# Shaping a minibinder for a HigA antidote protein

An aspartate beside a phenylalanine gives this site its character: a negative charge on the edge of a nonpolar surface. Both belong to our target, a HigA family addiction module antidote protein.

Target sequence: MAKLLDEIHPGEILIEDFLRPMGISARRLASDIDVSPSRISEIIHGHRPITADTALRLGLFFGMEPRFWLNLQAEYDMRMAERQARDKIAPRIRSLEGRGQDVRRRSSLHPRNS

Our starting design, a minibinder of 93 residues: SSLLEEFVIEKIKTLSEEEKEEIKEAAEKIAEIKFSNLDDLRIVVKRLEAKIGGNEAIRVVMQGIYVKFAEVLDSKEKREEAAELIKELIENN

Computed backbone of the complex, before any changes:
Amino acid sequence: MAKLLDEIHPGEILIEDFLRPMGISARRLASDIDVSPSRISEIIHGHRPITADTALRLGLFFGMEPRFWLNLQAEYDMRMAERQARDKIAPRIRSLEGRGQDVRRRSSLHPRNS
Amino acid sequence: SSLLEEFVIEKIKTLSEEEKEEIKEAAEKIAEIKFSNLDDLRIVVKRLEAKIGGNEAIRVVMQGIYVKFAEVLDSKEKREEAAELIKELIENN
């Protein structure tokens, strides 16, 4: 299966770039940050987002800024929304450009309010 | 210090002097770049990592660099400070 079909989830960064190289099991991590093993497993497998609560716990555990994890999650969420949901969402949105068409009709022919 | 920093230091101690110089140069190059997001930073970090070599120690040290710069994307002064701290850490270990 092609690895590049989806964006890299923050959980993949957690397991591949931190836990595996440092020899830390998912079970040990869950215990050390006081969360259920299922929360960690679901994050690692890309089925659960990293929330602010989890980001704080990871930051304290590794000694790094918790915002690192939140920023990874936010960037991932935006890429997935653009790739997978934009076509479903966009038709349902009454954008300000549509309202701007109404504003243009009021302004008629002149960009300055005339 | 932090758990991540201690782990990175252990890996630094296994690097050759040539590898240490290449990583210090990589830190300088990263500091010169203003990144708009973490993805662009990660891409550059991974490219520099690949040019240096593919061993686990280099991967771990470069990951530590990624995390350090992720904290200071928006300030040239802070990026330069991060690069100097990274170089100092490498030189002392």
């Amino acid at each position: 299966m092609a690895k590049l079909l989806d964006e890299i989830h923050p959980g993949e960064i957690l397991i591949e770039d931190f836990l595996r190289p440092m020899g830390i099991s998912a079970r040990r991590l869950a215990s050390d940050i006081d969360v259920s093993p299922s929360r960690i497993s679901e994050i690692i497998h890309g089925h659960r987002p990293i929330t602010a609560d989890t980001a704080l716990r990871l930051g304290l555990f590794f000694g790094m800024e918790p915002r690192f994890w939140l920023n990874l999650q936010a960037e991932y969420d935006m890429r997935m929304a653009e790739r997978q949901a934009r076509d479903k969402i966009a038709p349902r949105i009454r954008s300000l450009e549509g309202r701007g068409q109404d504003v243009r009709r009021r302004s008629s022919l002149h960009p300055r309010n005339s | 210090s932090s758990l991540l920093e201690e782990f990175v230091i252990e890996k630094i101690k296994t690097l050759s002097e040539e590898e240490k110089e290449e990583i210090k140069e990589a830190a300088e190059k990263i500091a010169e770049i203003k990144f708009s997001n973490l993805d662009d930073l990660r891409i550059v970090v991974k490219r520099l990592e690949a040019k240096i070599g593919g061993n686990e120690a280099i991967r771990v040290v470069m990951q530590g660099i990624y995390v350090k710069f992720a904290e200071v994307l928006d300030s040239k002064e802070k990026r330069e400070e991060a690069a100097e701290l990274i170089k100092e850490l490498i030189e002392n270990n």

Every structure and every effect on binding here comes from a computer model's assessment of the interface, and none is measured. Each design mutates the binder and is compared with the running best, which at first is the starting design.

## 1. Asn37Asp

Binder Asn37 sits in a loop, against target Glu75. Can you tell me if Asn37Asp compromises binding?

Prediction: Yes, severely. The model cannot place this binder with confidence, so there are no new contacts to read. Repulsion between the new carboxylate and Glu75 is a plausible cause.

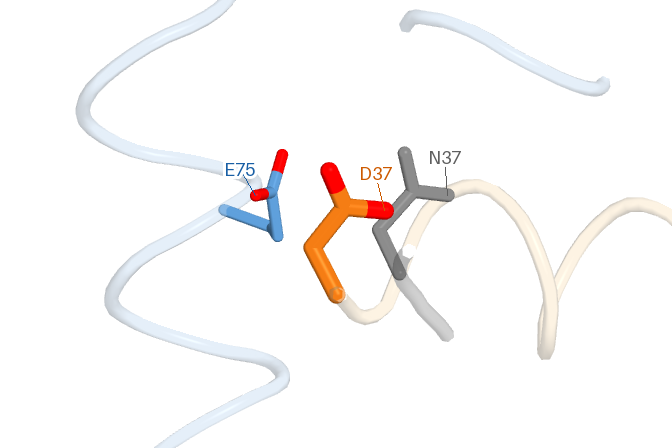
Asn37Asp near target Glu75, with the old side chain gray, the new one orange and the target blue. Here and below, any dashes link polar atoms that lie close in one sampled model; a bond that most other predictions lack is treated as absent in the text.

## 2. Leu38Thr

Binder Leu38, in helix 3, touches target Asn71, Leu72 and Glu75, and its backbone hydrogen-bonds to Glu75. Would you say Leu38Thr hurts or helps?

Prediction: It hurts, so leucine stays. Threonine adds a hydrogen bond to Glu75 but no longer reaches Asn71 or Leu72. The extra bond apparently cannot pay for the lost packing.

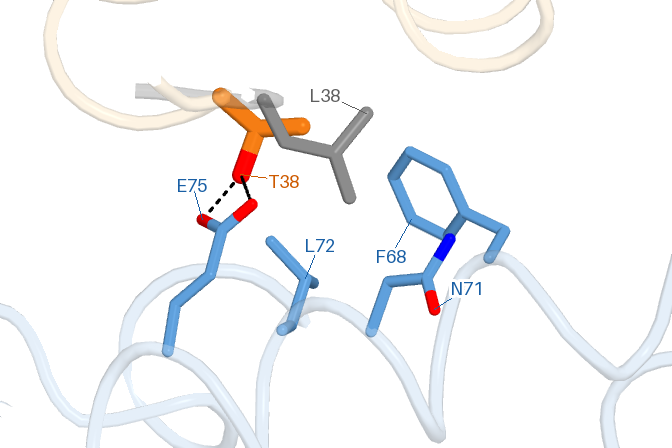
Leu38Thr with target Phe68, Asn71, Leu72 and Glu75.

## 3. Arg42Ala

Binder Arg42, also in helix 3, lies against target Ile13 and forms a salt bridge with Asp17. Gain, loss or no change from Arg42Ala?

Prediction: A large loss. No reliable complex emerges. Alanine has neither arginine's reach nor its charge, so it probably gives up both interactions at once.

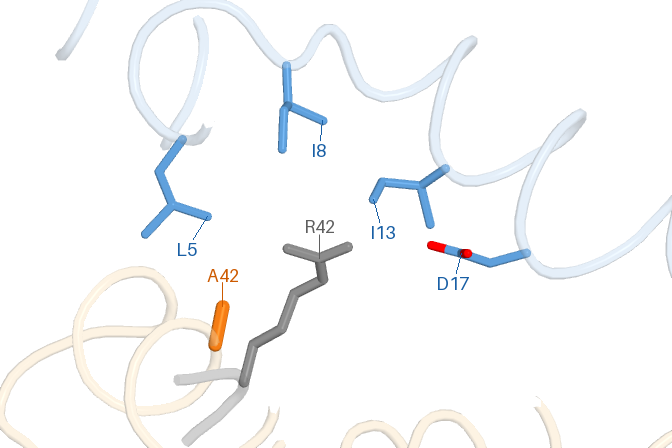
Arg42Ala with target Leu5, Ile8, Ile13 and Asp17.

## 4. Ile52Val + Tyr66Phe

Binder Ile52, in helix 3, makes no consistent target contact, while Tyr66, in helix 4, rests on target Phe68. Does Ile52Val + Tyr66Phe compromise binding?

Prediction: Yes, badly. The binder's placement becomes uncertain, leaving no contacts to explain the result, and this pair cannot tell us which mutation is responsible.

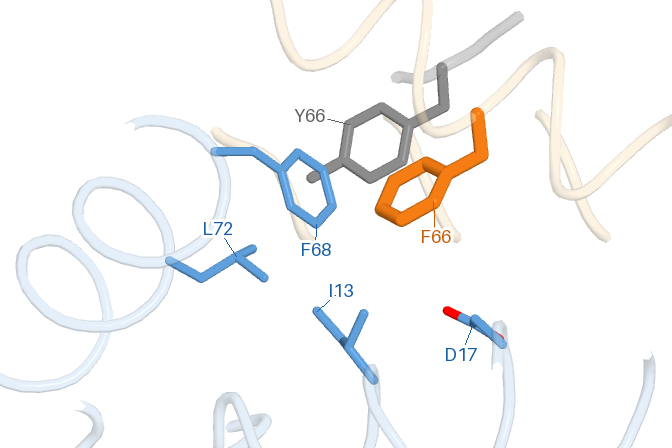
Tyr66Phe with target Ile13, Asp17, Phe68 and Leu72.

## 5. Asp39Leu + Glu56Ser

Binder Asp39, in helix 3, forms a salt bridge with target Arg79 and a backbone hydrogen bond to Glu75, whose negative charge lies close to its own. Binder Glu56, in helix 4, grazes target Pro21. Does Asp39Leu + Glu56Ser hurt or help?

Prediction: It helps, and this becomes the running best. Leu39 leans on Arg79, while Ser56 has no regular partner. Among other shifts, binder Asn37 gains a hydrogen bond to Arg79 and binder Leu38 reaches target Phe68. Relief of charge repulsion may contribute, though neither mutation can be credited alone.

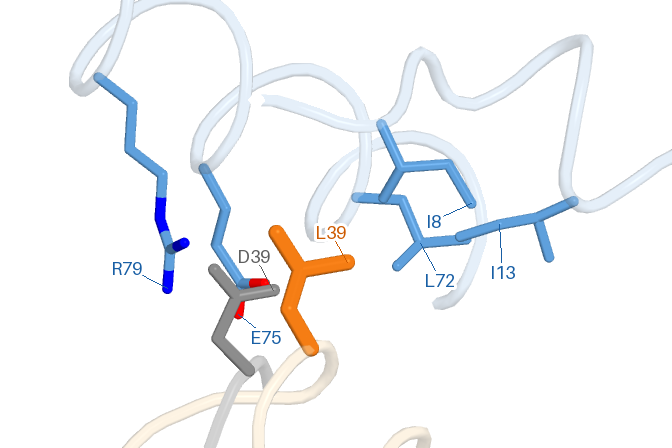
Asp39Leu with target Ile8, Ile13, Leu72, Glu75 and Arg79.

## 6. Leu39Tyr

The binder's new Leu39 touches only target Arg79. Gain, loss or no change from Leu39Tyr?

Prediction: A gain, and tyrosine is carried forward. It nestles among target Ile8, Ile13, Leu72, Glu75 and Arg79, and hydrogen-bonds to the backbone of Ile8. A broad ring with a polar tip seems to fill this space well enough to outweigh binder Leu38 letting go of Glu75.

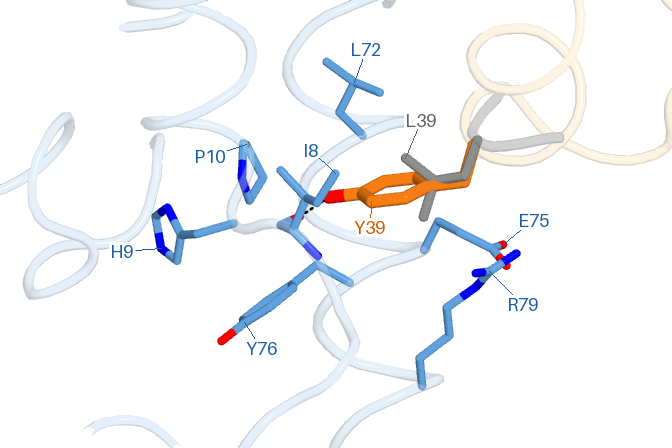
Leu39Tyr amid target residues including Ile8, Leu72, Glu75 and Arg79.

## 7. Asp40Ala + Arg42His

In the running best, helix 3 forms salt bridges from binder Asp40 to target Arg79 and from binder Arg42 to target Asp17. Arg42 also touches target Ile13. Will Asp40Ala + Arg42His compromise binding?

Prediction: Yes, greatly. Ala40 loses hold of the target, and His42 keeps Ile13 but offers Asp17 only a hydrogen bond. Binder Asn37 also loses its bond to Arg79. The missing salt bridges are the likely cause, in shares we cannot separate.

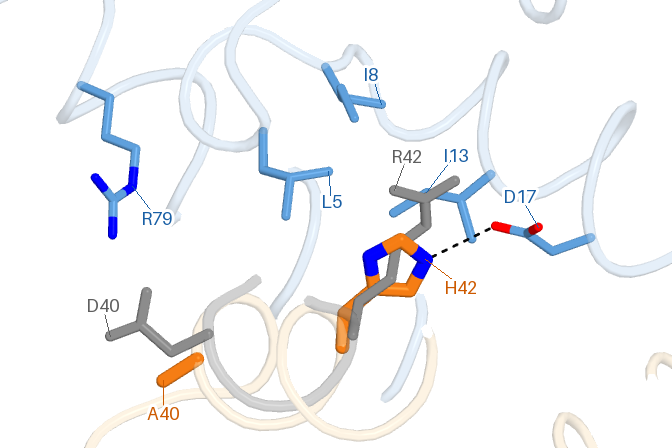
Asp40Ala + Arg42His with target Leu5, Ile8, Ile13, Asp17 and Arg79.

## 8. Tyr39Asn

Binder Tyr39 spans the target from Ile8 and Ile13 to Leu72, Glu75 and Arg79. Would you expect Tyr39Asn to hurt or help?

Prediction: It hurts. Asparagine touches Arg79 and bonds through its backbone to Glu75, but abandons the other partners, and binder Asp40 loses its salt bridge. A small amide seems unable to fill the ring's place.

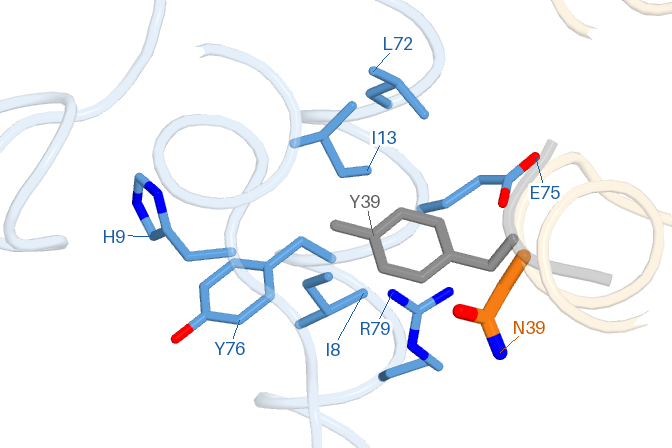
Tyr39Asn amid target residues including Ile8, Ile13, Leu72, Glu75 and Arg79.

## 9. Tyr39Gln

Start again from binder Tyr39, with its broad packing and its bond to the backbone of target Ile8. Glutamine is one carbon longer than asparagine. Gain, loss or no change from Tyr39Gln?

Prediction: A loss, so tyrosine stays. Gln39 hydrogen-bonds to target Arg79 and, through its backbone, to Glu75, yet misses Ile8, Ile13 and Leu72. Together, the two amides suggest that nearby polar bonds cannot replace reaching those residues.

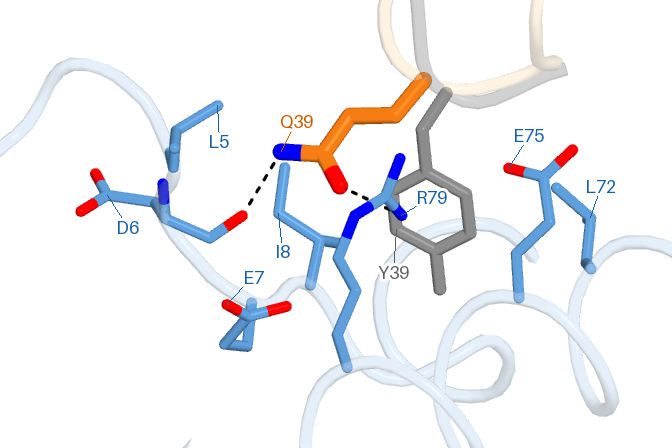
Tyr39Gln amid target residues including Ile8, Leu72, Glu75 and Arg79.

## 10. Gln63Thr

Binder Gln63, in helix 4, now rests against target Asp17. Can you tell me if Gln63Thr compromises binding?

Prediction: It doesn't; it strengthens it, and Thr63 joins the running best. Threonine keeps that contact, hydrogen-bonds to the backbone of Asp17 and touches target Phe18. Nearby, binder Ser56 meets target Pro21, and binder Arg59 gains a salt bridge with target Glu16. A compact side chain bearing both hydroxyl and methyl groups probably suits this boundary between polar and nonpolar surface.

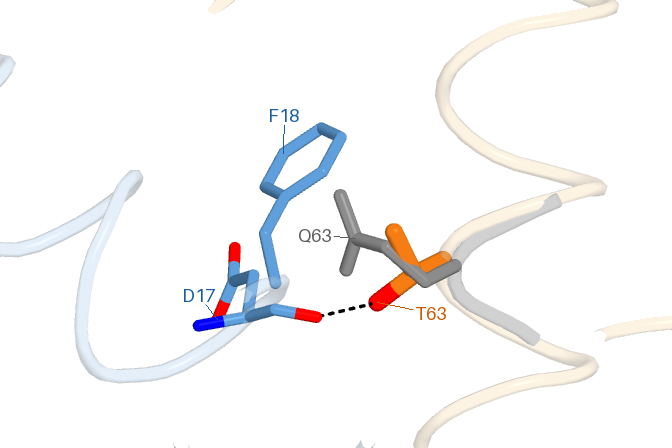
Gln63Thr with target Asp17 and Phe18.

## 11. Lys46His

Binder Lys46, in helix 3, forms a salt bridge with target Asp17. Does Lys46His hurt or help?

Prediction: Neither, so lysine remains. Histidine hydrogen-bonds to Asp17, while binder Arg59 moves its salt bridge from target Glu16 to Asp17. That exchange may make up for the missing charge.

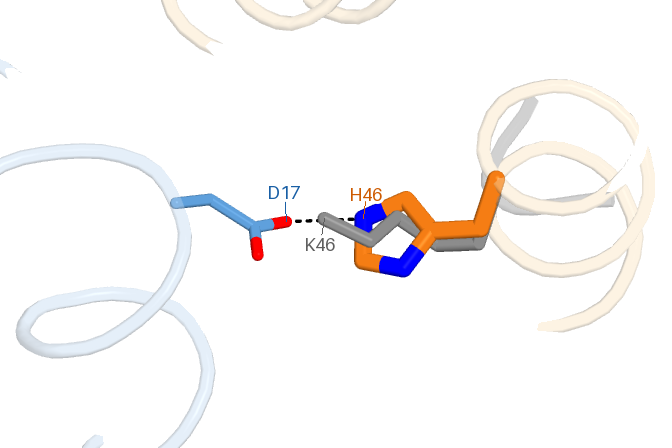
Lys46His beside target Asp17.

## 12. Leu3Met

Binder Leu3, in helix 1, lies against target Phe61. Gain, loss or no change from Leu3Met?

Prediction: Essentially no change, and we keep leucine. Methionine touches the same ring, which suggests that either nonpolar side chain can serve here.

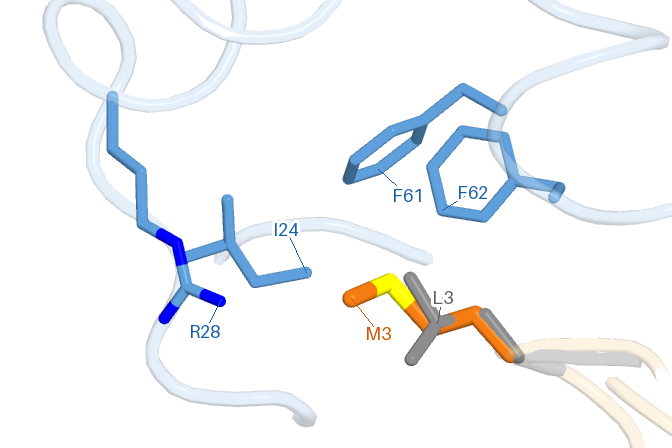
Leu3Met with target Ile24, Arg28, Phe61 and Phe62.

## 13. Val60Trp

Binder Val60, in helix 4, sits against target Pro21 and Met22. Does Val60Trp compromise binding?

Prediction: Yes, by a wide margin. Tryptophan touches both residues, but binder Ser56 leaves Pro21 and binder Arg59 loses its salt bridge with target Glu16. Although helix 3 picks up contacts, the bulky ring probably disturbs how helix 4 is seated.

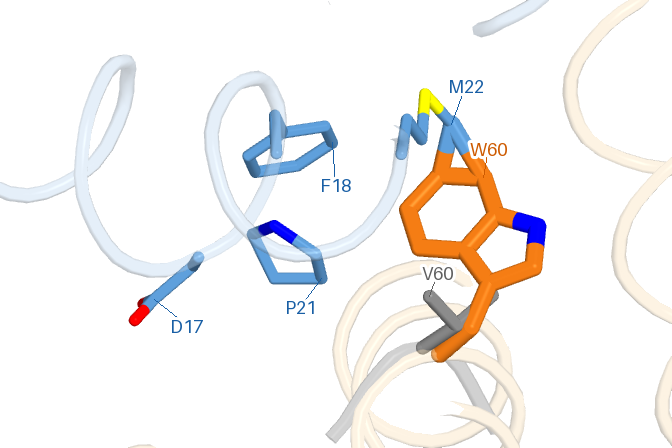
Val60Trp with target Asp17, Phe18, Pro21 and Met22.

## 14. Ser56Ala

Binder Ser56, a helical turn before Val60, contacts target Pro21. Would you say Ser56Ala hurts or helps?

Prediction: Neither, and serine stays. Alanine only brushes Pro21, so the hydroxyl and the closer contact appear to contribute little.

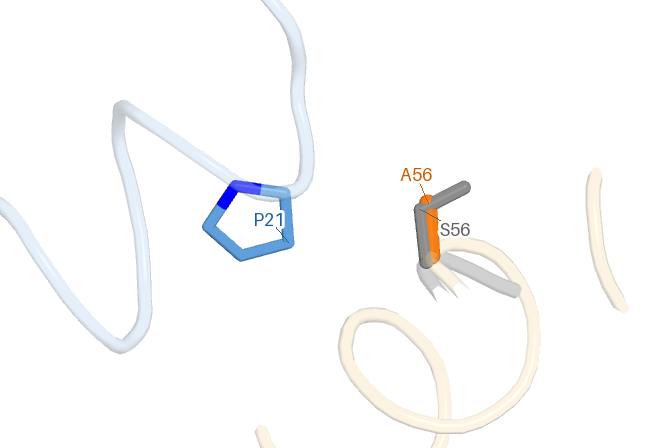
Ser56Ala beside target Pro21.

## 15. Arg59Ala

Binder Arg59, in helix 4, forms a salt bridge with target Glu16, hydrogen-bonds to that residue's backbone and lies against Pro21. Gain, loss or no change from Arg59Ala?

Prediction: A large loss. The model finds no dependable arrangement of the two proteins. Arginine likely anchors this helix through charge, hydrogen bonding and packing together, a combination a methyl group cannot supply.

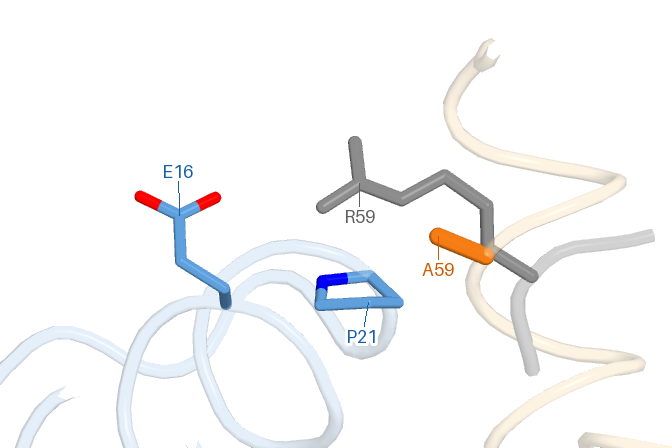
Arg59Ala with target Glu16 and Pro21.

## 16. Val60Ile

Return to binder Val60, against target Pro21 and Met22. Isoleucine adds a single carbon. Will Val60Ile compromise binding?

Prediction: Yes, severely. Ile60 keeps Pro21 but not Met22, binder Ser56 leaves Pro21, and binder Leu4 loses its packing against target Phe62. Since tryptophan also fares poorly, the likely lesson is that this spot has little room beyond valine.

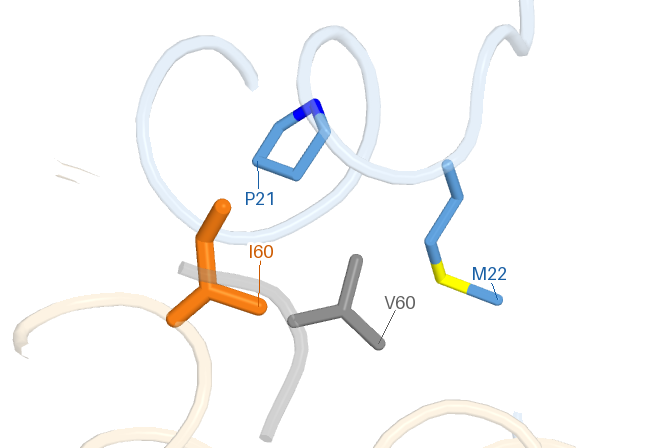
Val60Ile with target Pro21 and Met22.

## 17. Tyr66Phe

Binder Tyr66 still rests on target Phe68. Does Tyr66Phe, on its own, hurt or help?

Prediction: Neither, so the running best stands. Phenylalanine keeps the contact, and the hydroxyl seems dispensable. This casts suspicion on Ile52Val in design 4, although the rest of the binder differs between the two tests.

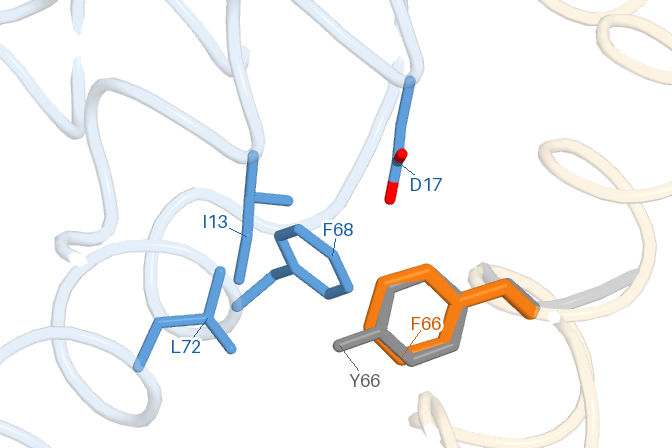
Tyr66Phe near target Ile13, Asp17, Phe68 and Leu72.

## 18. Asn37Lys + Ala70Ile

The binder's loop residue Asn37 touches target Glu75 and hydrogen-bonds to Arg79. Binder Ala70, in helix 4, meets target Phe68. Gain, loss or no change from Asn37Lys + Ala70Ile?

Prediction: A large loss. Lys37 still touches Glu75 but puts a positive charge near Arg79 in place of the hydrogen bond. Ile70 keeps Phe68, while binder Leu38 loses it and binder Tyr39 loses Arg79. Repulsion, crowding or both could be responsible.

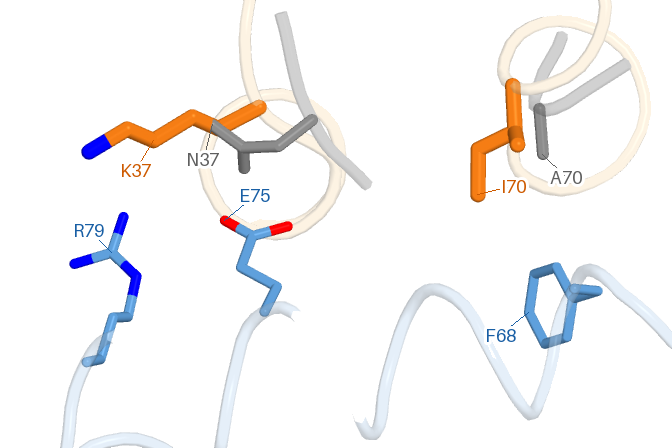
Asn37Lys + Ala70Ile with target Phe68, Glu75 and Arg79.

## 19. Asn37Ser + Val60Ile

Binder Asn37 engages target Glu75 and Arg79, and binder Val60 engages target Pro21 and Met22. Can you tell me if Asn37Ser + Val60Ile compromises binding?

Prediction: Yes, greatly. Ser37 scarcely reaches its partners, while Ile60 keeps both of its own this time. Packing is lost between binder Leu4 and target Phe62, and between binder Tyr39 and target Ile13 and Leu72. Val60Ile is already very costly alone, so serine's share is unknown.

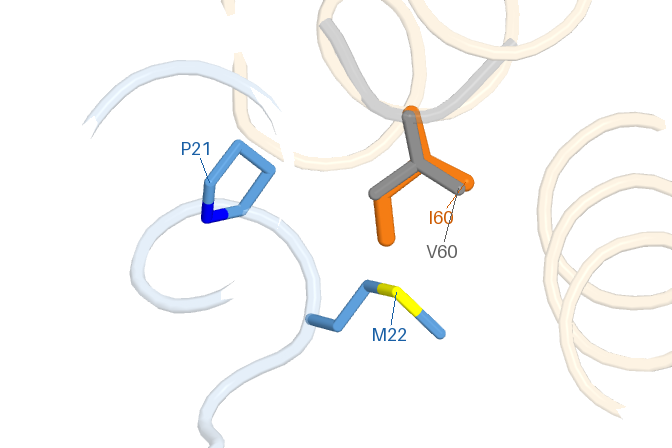
Val60Ile beside target Pro21 and Met22.

## What this target wants

The overall best is design 10, which carries Asp39Tyr + Glu56Ser + Gln63Thr relative to the start. Its predicted binding is far better than the starting design's, and its interface is modelled with confidence.

Final sequence: SSLLEEFVIEKIKTLSEEEKEEIKEAAEKIAEIKFSNLYDLRIVVKRLEAKIGGNSAIRVVMTGIYVKFAEVLDSKEKREEAAELIKELIENN

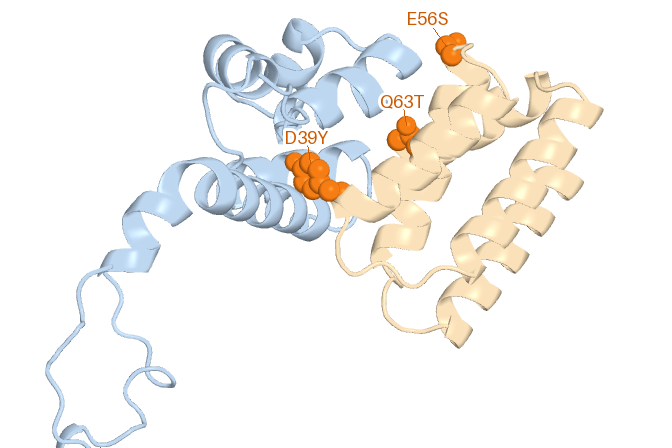
The whole final complex, with the target pale blue, the binder pale orange and the side chains that differ from the start as orange spheres.

Along binder helix 3, the predictions favor leucine at 38, against target Phe68, Asn71 and Leu72, and tyrosine at 39, reaching across to target Ile8 and Ile13. Along helix 4 they favor compact side chains: valine at 60 against target Pro21 and Met22, and threonine at 63 against Asp17 and Phe18.

Around this packing, they favor complementary polar groups. Binder arginines at 42 and 59 pair with target Asp17 and Glu16. Binder Asn37 and Asp40 engage target Arg79, though Asp40 is never tested alone.

Binder positions 3, 46, 56 and 66 tolerate the single mutations tried, so they look more forgiving. The predictions argue against shrinking 38 or 39 to a small polar residue, trimming either arginine to alanine, enlarging Val60, or placing an acid at 37 beside target Glu75. More tentatively, they also discourage a positive charge next to target Arg79.